# Fitting a nanobody to a charged helical surface

How does a binder grip helices covered in charged side chains? Water already solvates those charges well, so burying one costs energy unless a suitable partner replaces the water. Here a nanobody faces that problem on a coiled coil domain-containing protein from Marinilabiliaceae.

Target sequence: MKNKDAYIEKFEAQIKELQADIDKLDAKAKQSEADMKIKYQDELEQLRGKRDQLKGRLTEIKNASDDAWEELKSGAEKAFDDLKNSWKTAMDKFNKE

Starting nanobody: QVQLVESGGGLVQAGDSLRLSCAASGLTFDFYDMGWFRQAPGREREFVASISSSGITSYGTDSVKGRFAISRDNAKNTMYLQMNSLKPEDTAVYYCAADPVFIEPTRARYWGQGTQVTVSS

The two are predicted to dock like this:
């Protein structure tokens, strides 16, 4: 019980911090020229997809029984890695402008 | 800076309807799960309803389910709570909340100031 909630809380905190960075990037992109806005919007939508996959994995863990949830860890960890990689890709593209 | 601003509260009689609105700014609204909470005097804050960034809804109790309907309009950065068949027990301050991850609703990152709903018998 405590270990499951702590596990979920760890990833919740990481999603919240990443989302704050996404919000800042979105605000900067909205101040950009139109063709750059389109590029930023494409990257933001990719990030949304990966974040939503992680949210789904964490929801499965929350709803799983105490005996079964540890088997779901690898899926959440892969989804988080995918999200981190997408963020790195987006930031590399944004920084090359 | 993020702002959540509730409106639509007031004094009504039992059986009446109200619609609450929550206008959001300073965030990428489409990415956020949104929710309504309420707190009556002397009681703990209670989860009322949530709507995910993809439109999936959830309700806190059976007495709320069927009477209240949560919705969102992403074009207007606004969430709504339609409250029908109001009862004196619904009297509370209603709070808007936003979080990218509404897995544990009480840990929502952003909160509004609240709007008072009072239902007289």
């Amino acid at each position: 019980m405590k270990n499951k909630d702590a596990y979920i809380e760890k990833f919740e905190a990481q999603i919240k911090e990443l989302q704050a960075d996404i919000d800042k990037l979105d605000a900067k992109a909205k101040q950009s020229e139109a063709d750059m806005k389109i590029k930023y919007q494409d990257e933001l939508e990719q990030l949304r997809g990966k974040r939503d996959q992680l949210k789904g994995r964490l929801t499965e863990i929350k709803n799983a029984s105490d005996d079964a949830w540890e088997e779901l860890k690898s899926g959440a960890e892969k989804a988080f890695d995918d999200l981190k990689n997408s963020w790195k890709t987006a930031m590399d593209k944004f920084n090359k402008e | 800076q993020v702002q959540l601003v509730e409106s639509g509260g007031g004094l009504v009689q039992a059986g009446d309807s109200l619609r609450l609105s929550c206008a959001a700014s300073g965030l990428t609204f489409d990415f956020y799960d949104m929710g309504w909470f309420r707190q009556a005097p002397g009681r703990e804050r209670e989860f009322v309803a949530s709507i995910s960034s993809s439109g999936i809804t959830s309700y806190g109790t059976d007495s709320v389910k069927g009477r209240f309907a949560i919705s969102r309009d992403n074009a207007k950065n606004t969430m709504y709570l339609q409250m029908n068949s109001l009862k004196p027990e619904d009297t509370a301050v209603y709070y808007c909340a936003a979080d990218p991850v509404f897995i544990e609703p009480t840990r929502a990152r952003y909160w509004g100031q609240g709007t008072q709903v009072t239902v007289s018998s």

All structures and binding outcomes here come from computation, not experiment. Numbering runs sequentially along each chain, without an antibody scheme. Every replacement is in the nanobody, and each candidate is compared with the reference, the best design so far.

## Tyrosine in place of Phe31, glutamate in place of Ile103

In CDR1, Phe31 nestles against target Gln19, Ile22, Leu44, Arg48 and Arg51. In CDR3, Ile103 contacts target Ile8, Glu12, Leu58 and Lys62. What if both become more polar?

Prediction: binding is greatly reduced, with no reliable pose. Polar groups may suit these partly oily patches poorly, though neither replacement can be singled out.

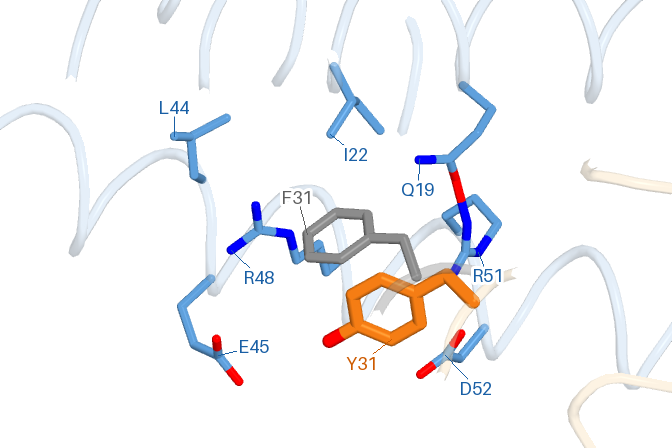
Tyrosine in place of Phe31 near target Gln19, Ile22, Leu44, Arg48 and Arg51, with the old side chain gray, the new orange and target residues blue. The close-ups each come from a single predicted structure, whose polar contacts are dashed; the description keeps to bonds found in a majority of the models.

## Glutamate in place of Asp30

Asp30, in CDR1, has a backbone hydrogen bond with target Arg48. What does a longer acid do?

Prediction: binding is reduced, and the placement becomes uncertain. Glutamate keeps the charge and backbone, so the contacts offer no clear explanation.

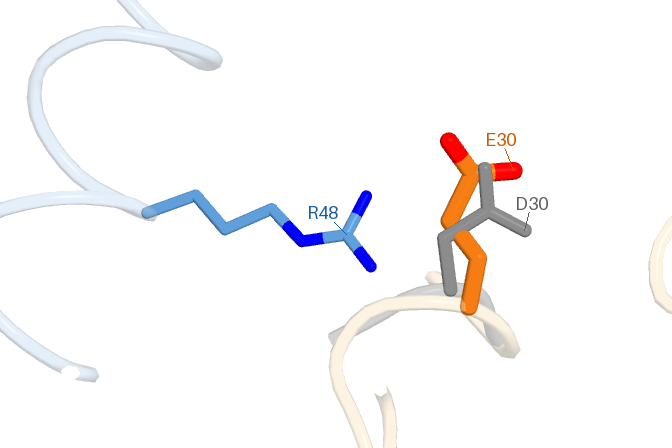
Glutamate in place of Asp30, overlaid on the reference pose beside target Arg48.

## Alanine in place of Thr28

Thr28, in CDR1, hydrogen bonds to target Asp23 and Asp26. Does its hydroxyl matter?

Prediction: binding is essentially unchanged. Alanine keeps a backbone bond to Asp23 and rests against Asp26. Nanobody Ser53 gains hydrogen bonds while CDR3 sheds some contacts, perhaps balancing out. The reference stays.

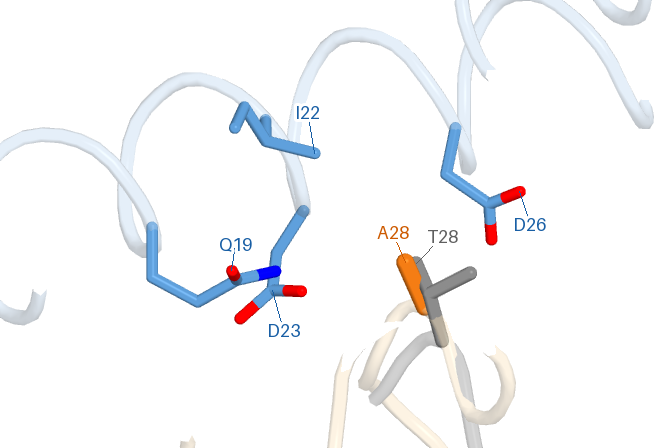
Alanine in place of Thr28, near target Asp23 and Asp26.

## Lysine in place of Ile103

Ile103 lies against target Ile8, Glu12, Leu58 and Lys62. Would a positive charge suit that mixture?

Prediction: binding is sharply reduced, and no dependable pose emerges. Both charged residues tried here appear in weaker candidates, suggesting a preference for a nonpolar side chain.

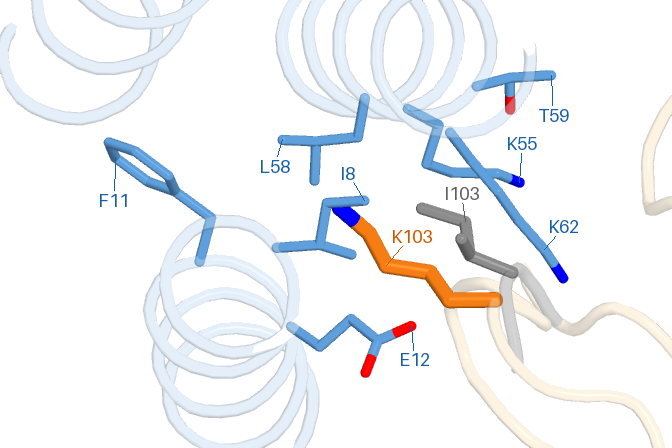
Lysine in place of Ile103, overlaid on the reference pose near target Ile8, Glu12, Leu58 and Lys62.

## Serine in place of Asp99

Asp99, in CDR3, forms a salt bridge with target Lys16. Can a small neutral residue stand in?

Prediction: a large reduction in binding, without a trustworthy pose. Losing the bridge may matter in this setting, although an effect on loop shape is also possible.

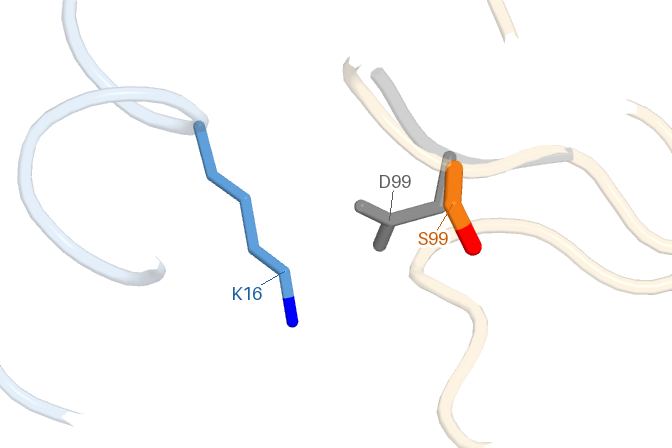
Serine in place of Asp99, overlaid on the reference pose beside target Lys16.

## Valine in place of Tyr32

Tyr32, in CDR1, leans on target Gln19 and Asp23 and hydrogen bonds to the latter. How does a compact hydrophobic residue compare?

Prediction: binding is much reduced, with no settled placement. Valine probably lacks the reach and hydroxyl that this polar patch needs.

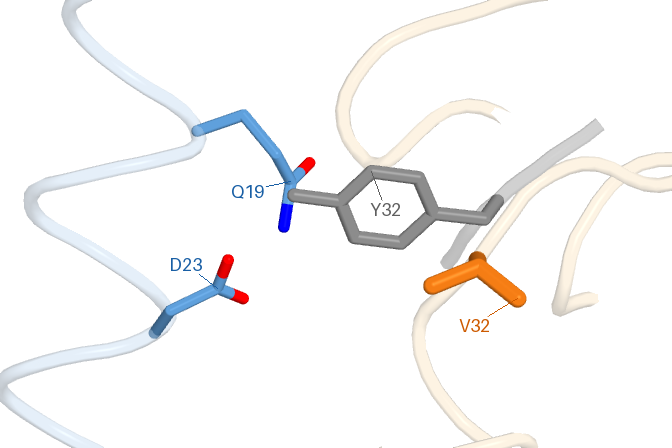
Valine in place of Tyr32, with target Gln19 and Asp23.

## Glutamate in place of Arg109

Arg109, in CDR3, hydrogen bonds to the backbone of target Lys16. What follows from reversing its charge?

Prediction: binding is improved. Glu109 lies against Lys16, plausibly turning repulsion into attraction. Nanobody Ser53 gains a hydrogen bond to target Arg51, while some CDR3 contacts disappear. This candidate becomes the reference.

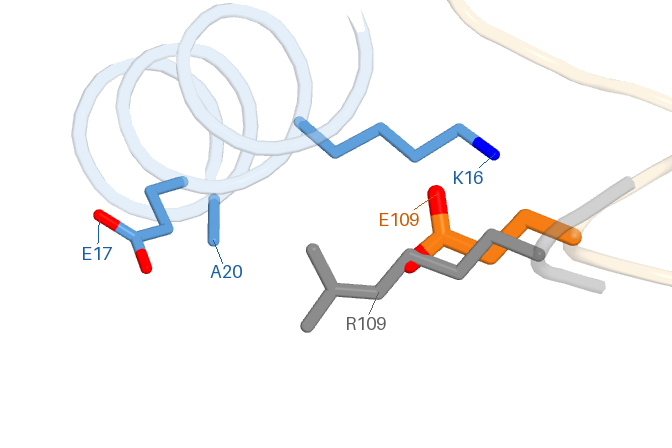
Glutamate in place of Arg109, near target Lys16, Glu17 and Ala20.

## Proline in place of Asp30

Asp30 bonds to target Arg48 through its backbone. How does a rigid ring fare here?

Prediction: about the same binding. Proline only grazes Arg48, and nanobody Thr28 loses its hydrogen bond to target Asp26. Neither bond seems essential, and the reference stands.

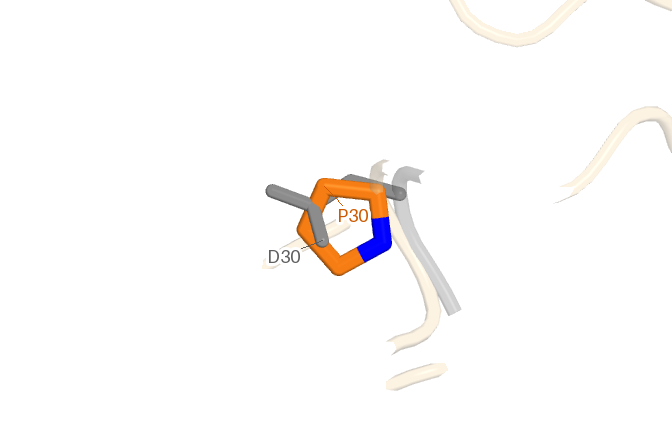
Proline in place of Asp30, with no target residue close enough to draw.

## Alanine in place of Thr28, alongside Glu109

Thr28 still hydrogen bonds to target Asp23 and Asp26. What does alanine do in the current reference?

Prediction: binding is improved, and Ala28 is carried forward. It retains the backbone bond to Asp23 and contact with Asp26. The contacts do not explain the gain, but the earlier neutral result suggests that background matters.

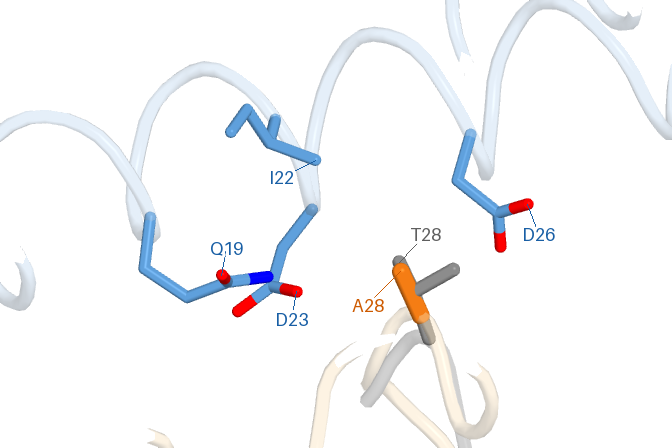
Alanine in place of Thr28, with target Gln19, Ile22, Asp23 and Asp26.

## Leucine in place of Tyr32

Tyr32 covers target Gln19 and hydrogen bonds to target Asp23. Can an aliphatic residue larger than valine take over?

Prediction: binding is greatly reduced, leaving the pose unresolved. Both substitutes lack the ring and the hydroxyl, so either feature, or both, may be needed.

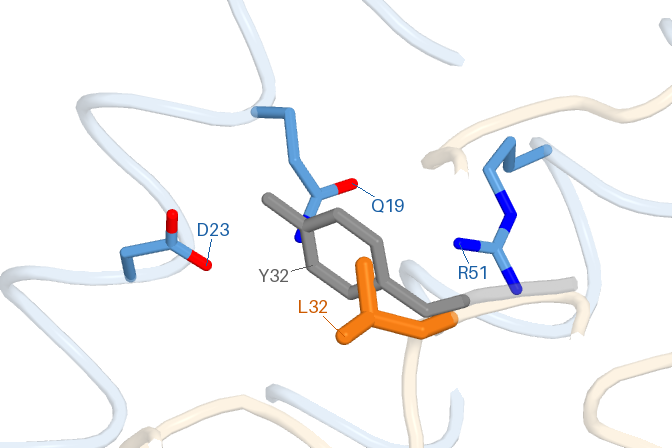
Leucine in place of Tyr32, near target Gln19, Asp23 and Arg51.

## Serine in place of Leu27, alanine in place of Ser53

Leu27, in CDR1, only brushes target Asp23, Asp26 and Lys30. Ser53, in CDR2, hydrogen bonds to target Arg51 and Lys55. What happens when both shrink?

Prediction: a steep reduction in binding, with no credible pose. Alanine lacks the serine hydroxyl, and leucine may help support CDR1, but the two effects cannot be separated.

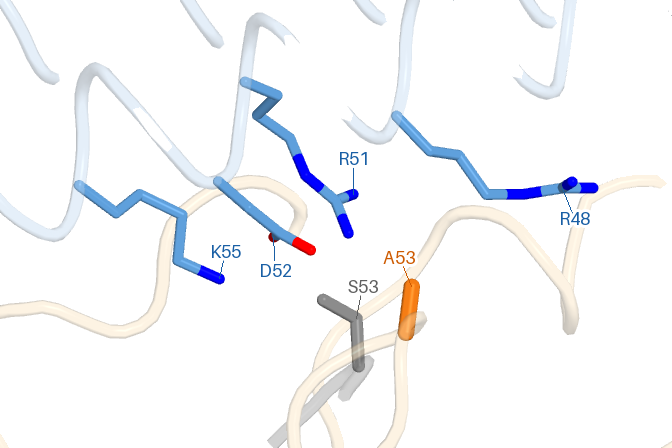
Alanine in place of Ser53, near target Arg48, Arg51, Asp52 and Lys55.

## Serine in place of Asp30

Asp30 now makes only glancing contact with target Arg48 and Arg51. Does its charge count?

Prediction: binding is effectively unchanged, so Asp30 stays. Serine touches the same arginines just as lightly, suggesting the charge contributes little.

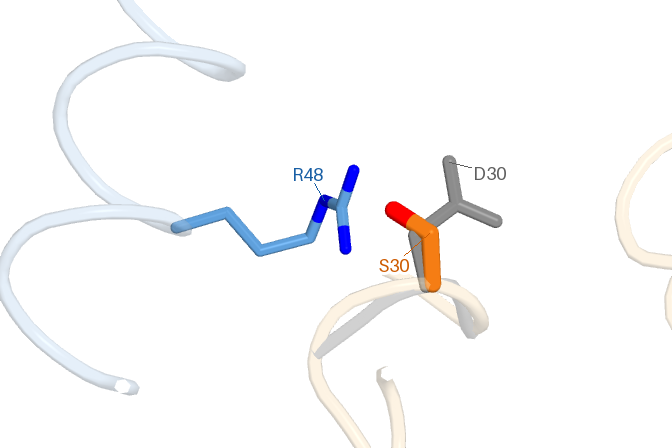
Serine in place of Asp30, beside target Arg48.

## Threonine in place of Asp99, aspartate in place of Pro105

Asp99 retains its salt bridge to target Lys16, while Pro105, also in CDR3, has no lasting target contact. How does this pair fare?

Prediction: binding is greatly improved, giving a new reference. Neither new residue touches the target consistently. However, nanobody Phe102 now meets target Glu12 and Lys55, Val101 takes over a backbone bond to Lys55 from Pro100, and Ile103 leaves target Leu58.

The loop seems to rearrange, though neither replacement can be credited alone. Glu109, absent when serine was tried at position 99, may make the old bridge dispensable.

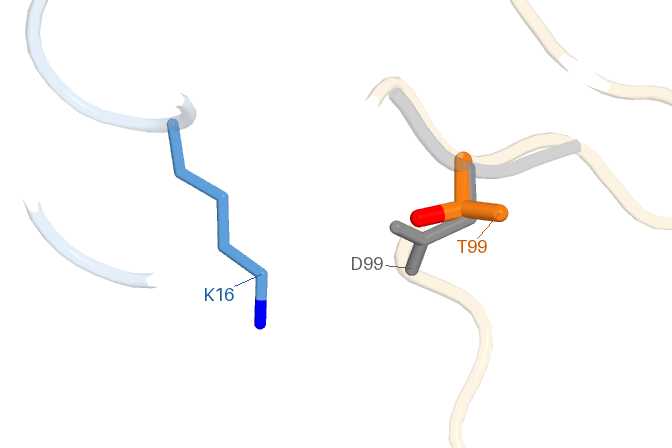
Threonine in place of Asp99, with target Lys16.

## Isoleucine in place of Leu27

Leu27 skims target Asp23, Asp26 and Lys30. Does different branching matter?

Prediction: no appreciable change in binding. Isoleucine settles against Asp23, but this peripheral contact apparently adds little. Leu27 is kept.

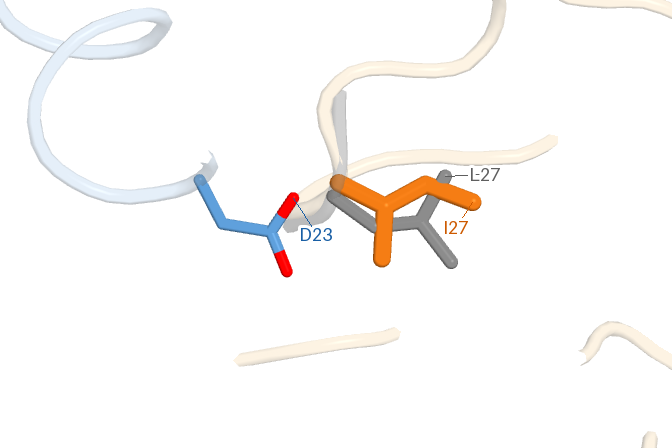
Isoleucine in place of Leu27, beside target Asp23.

## Threonine in place of Asp33

Asp33, in CDR1, makes a salt bridge with target Lys55. Can threonine serve here?

Prediction: binding is strongly reduced. The nanobody adopts a different pose, where Thr33 has no persistent target contact. The bridge probably helps fix its orientation.

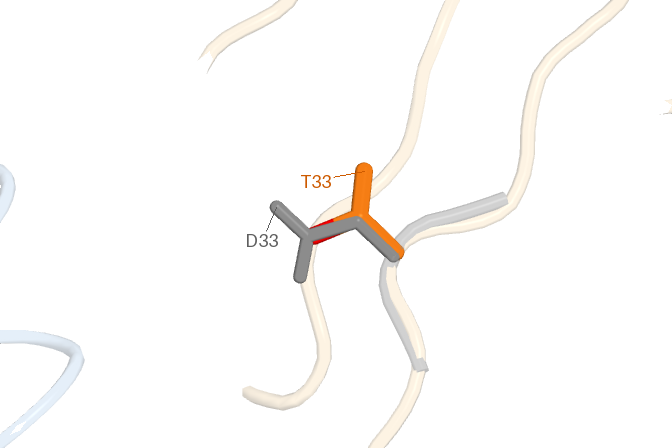
Threonine in place of Asp33, with the old binder overlaid on the new pose and no target residue close enough to draw.

## Aspartate in place of Pro100

Pro100, in CDR3, sits against target Lys16 and Gln19, and its backbone bonds to target Arg51. How does an acid do among these neighbors?

Prediction: binding is far weaker than for the reference. Aspartate keeps those contacts, although nanobody Ser53 loses its hydrogen bond to Arg51. Lost rigidity or the cost of burying a charge may be responsible.

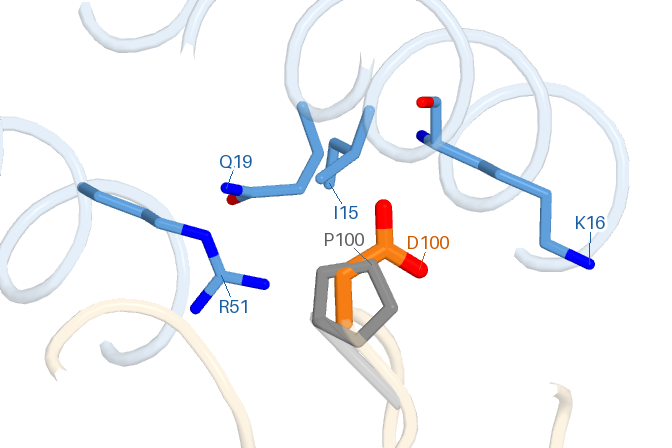
Aspartate in place of Pro100, near target Ile15, Lys16, Gln19 and Arg51.

## What this target wants

The best design carries Ala28, Thr99, Asp105 and Glu109. Its modelled interface is confident, and predicted binding is greatly improved over the start.

Final nanobody: QVQLVESGGGLVQAGDSLRLSCAASGLAFDFYDMGWFRQAPGREREFVASISSSGITSYGTDSVKGRFAISRDNAKNTMYLQMNSLKPEDTAVYYCAATPVFIEDTRAEYWGQGTQVTVSS

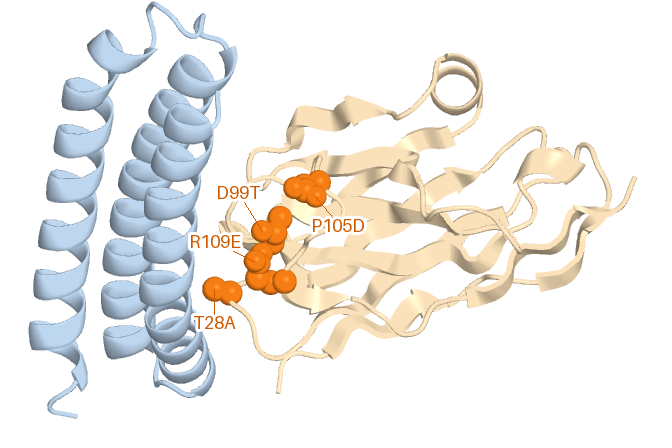
The final complex, with the target pale blue, the nanobody pale orange and changed side chains as orange spheres.

In CDR1, the predictions favor Phe31 against target Ile22, Leu44 and Leu47, with Tyr32 offering its ring and hydroxyl to target Gln19 and Asp23. Position 28 can be small, and position 30 tolerates serine or proline.

The target's basic residues get polar partners: Asp33 for Lys55, Glu109 for Lys16 and Ser53 for Arg51. In CDR3, Pro100, Val101 and Phe102 supply the packing, in a loop that fares best with Thr99 and Asp105 together.

The predictions argue against aliphatic residues at nanobody position 32, glutamate at 30, losing the acid at 33, aspartate at 100 and, at least in the starting loop, serine at 99 or a charge at 103. On this surface, a nearby opposite charge is not reason enough to add one.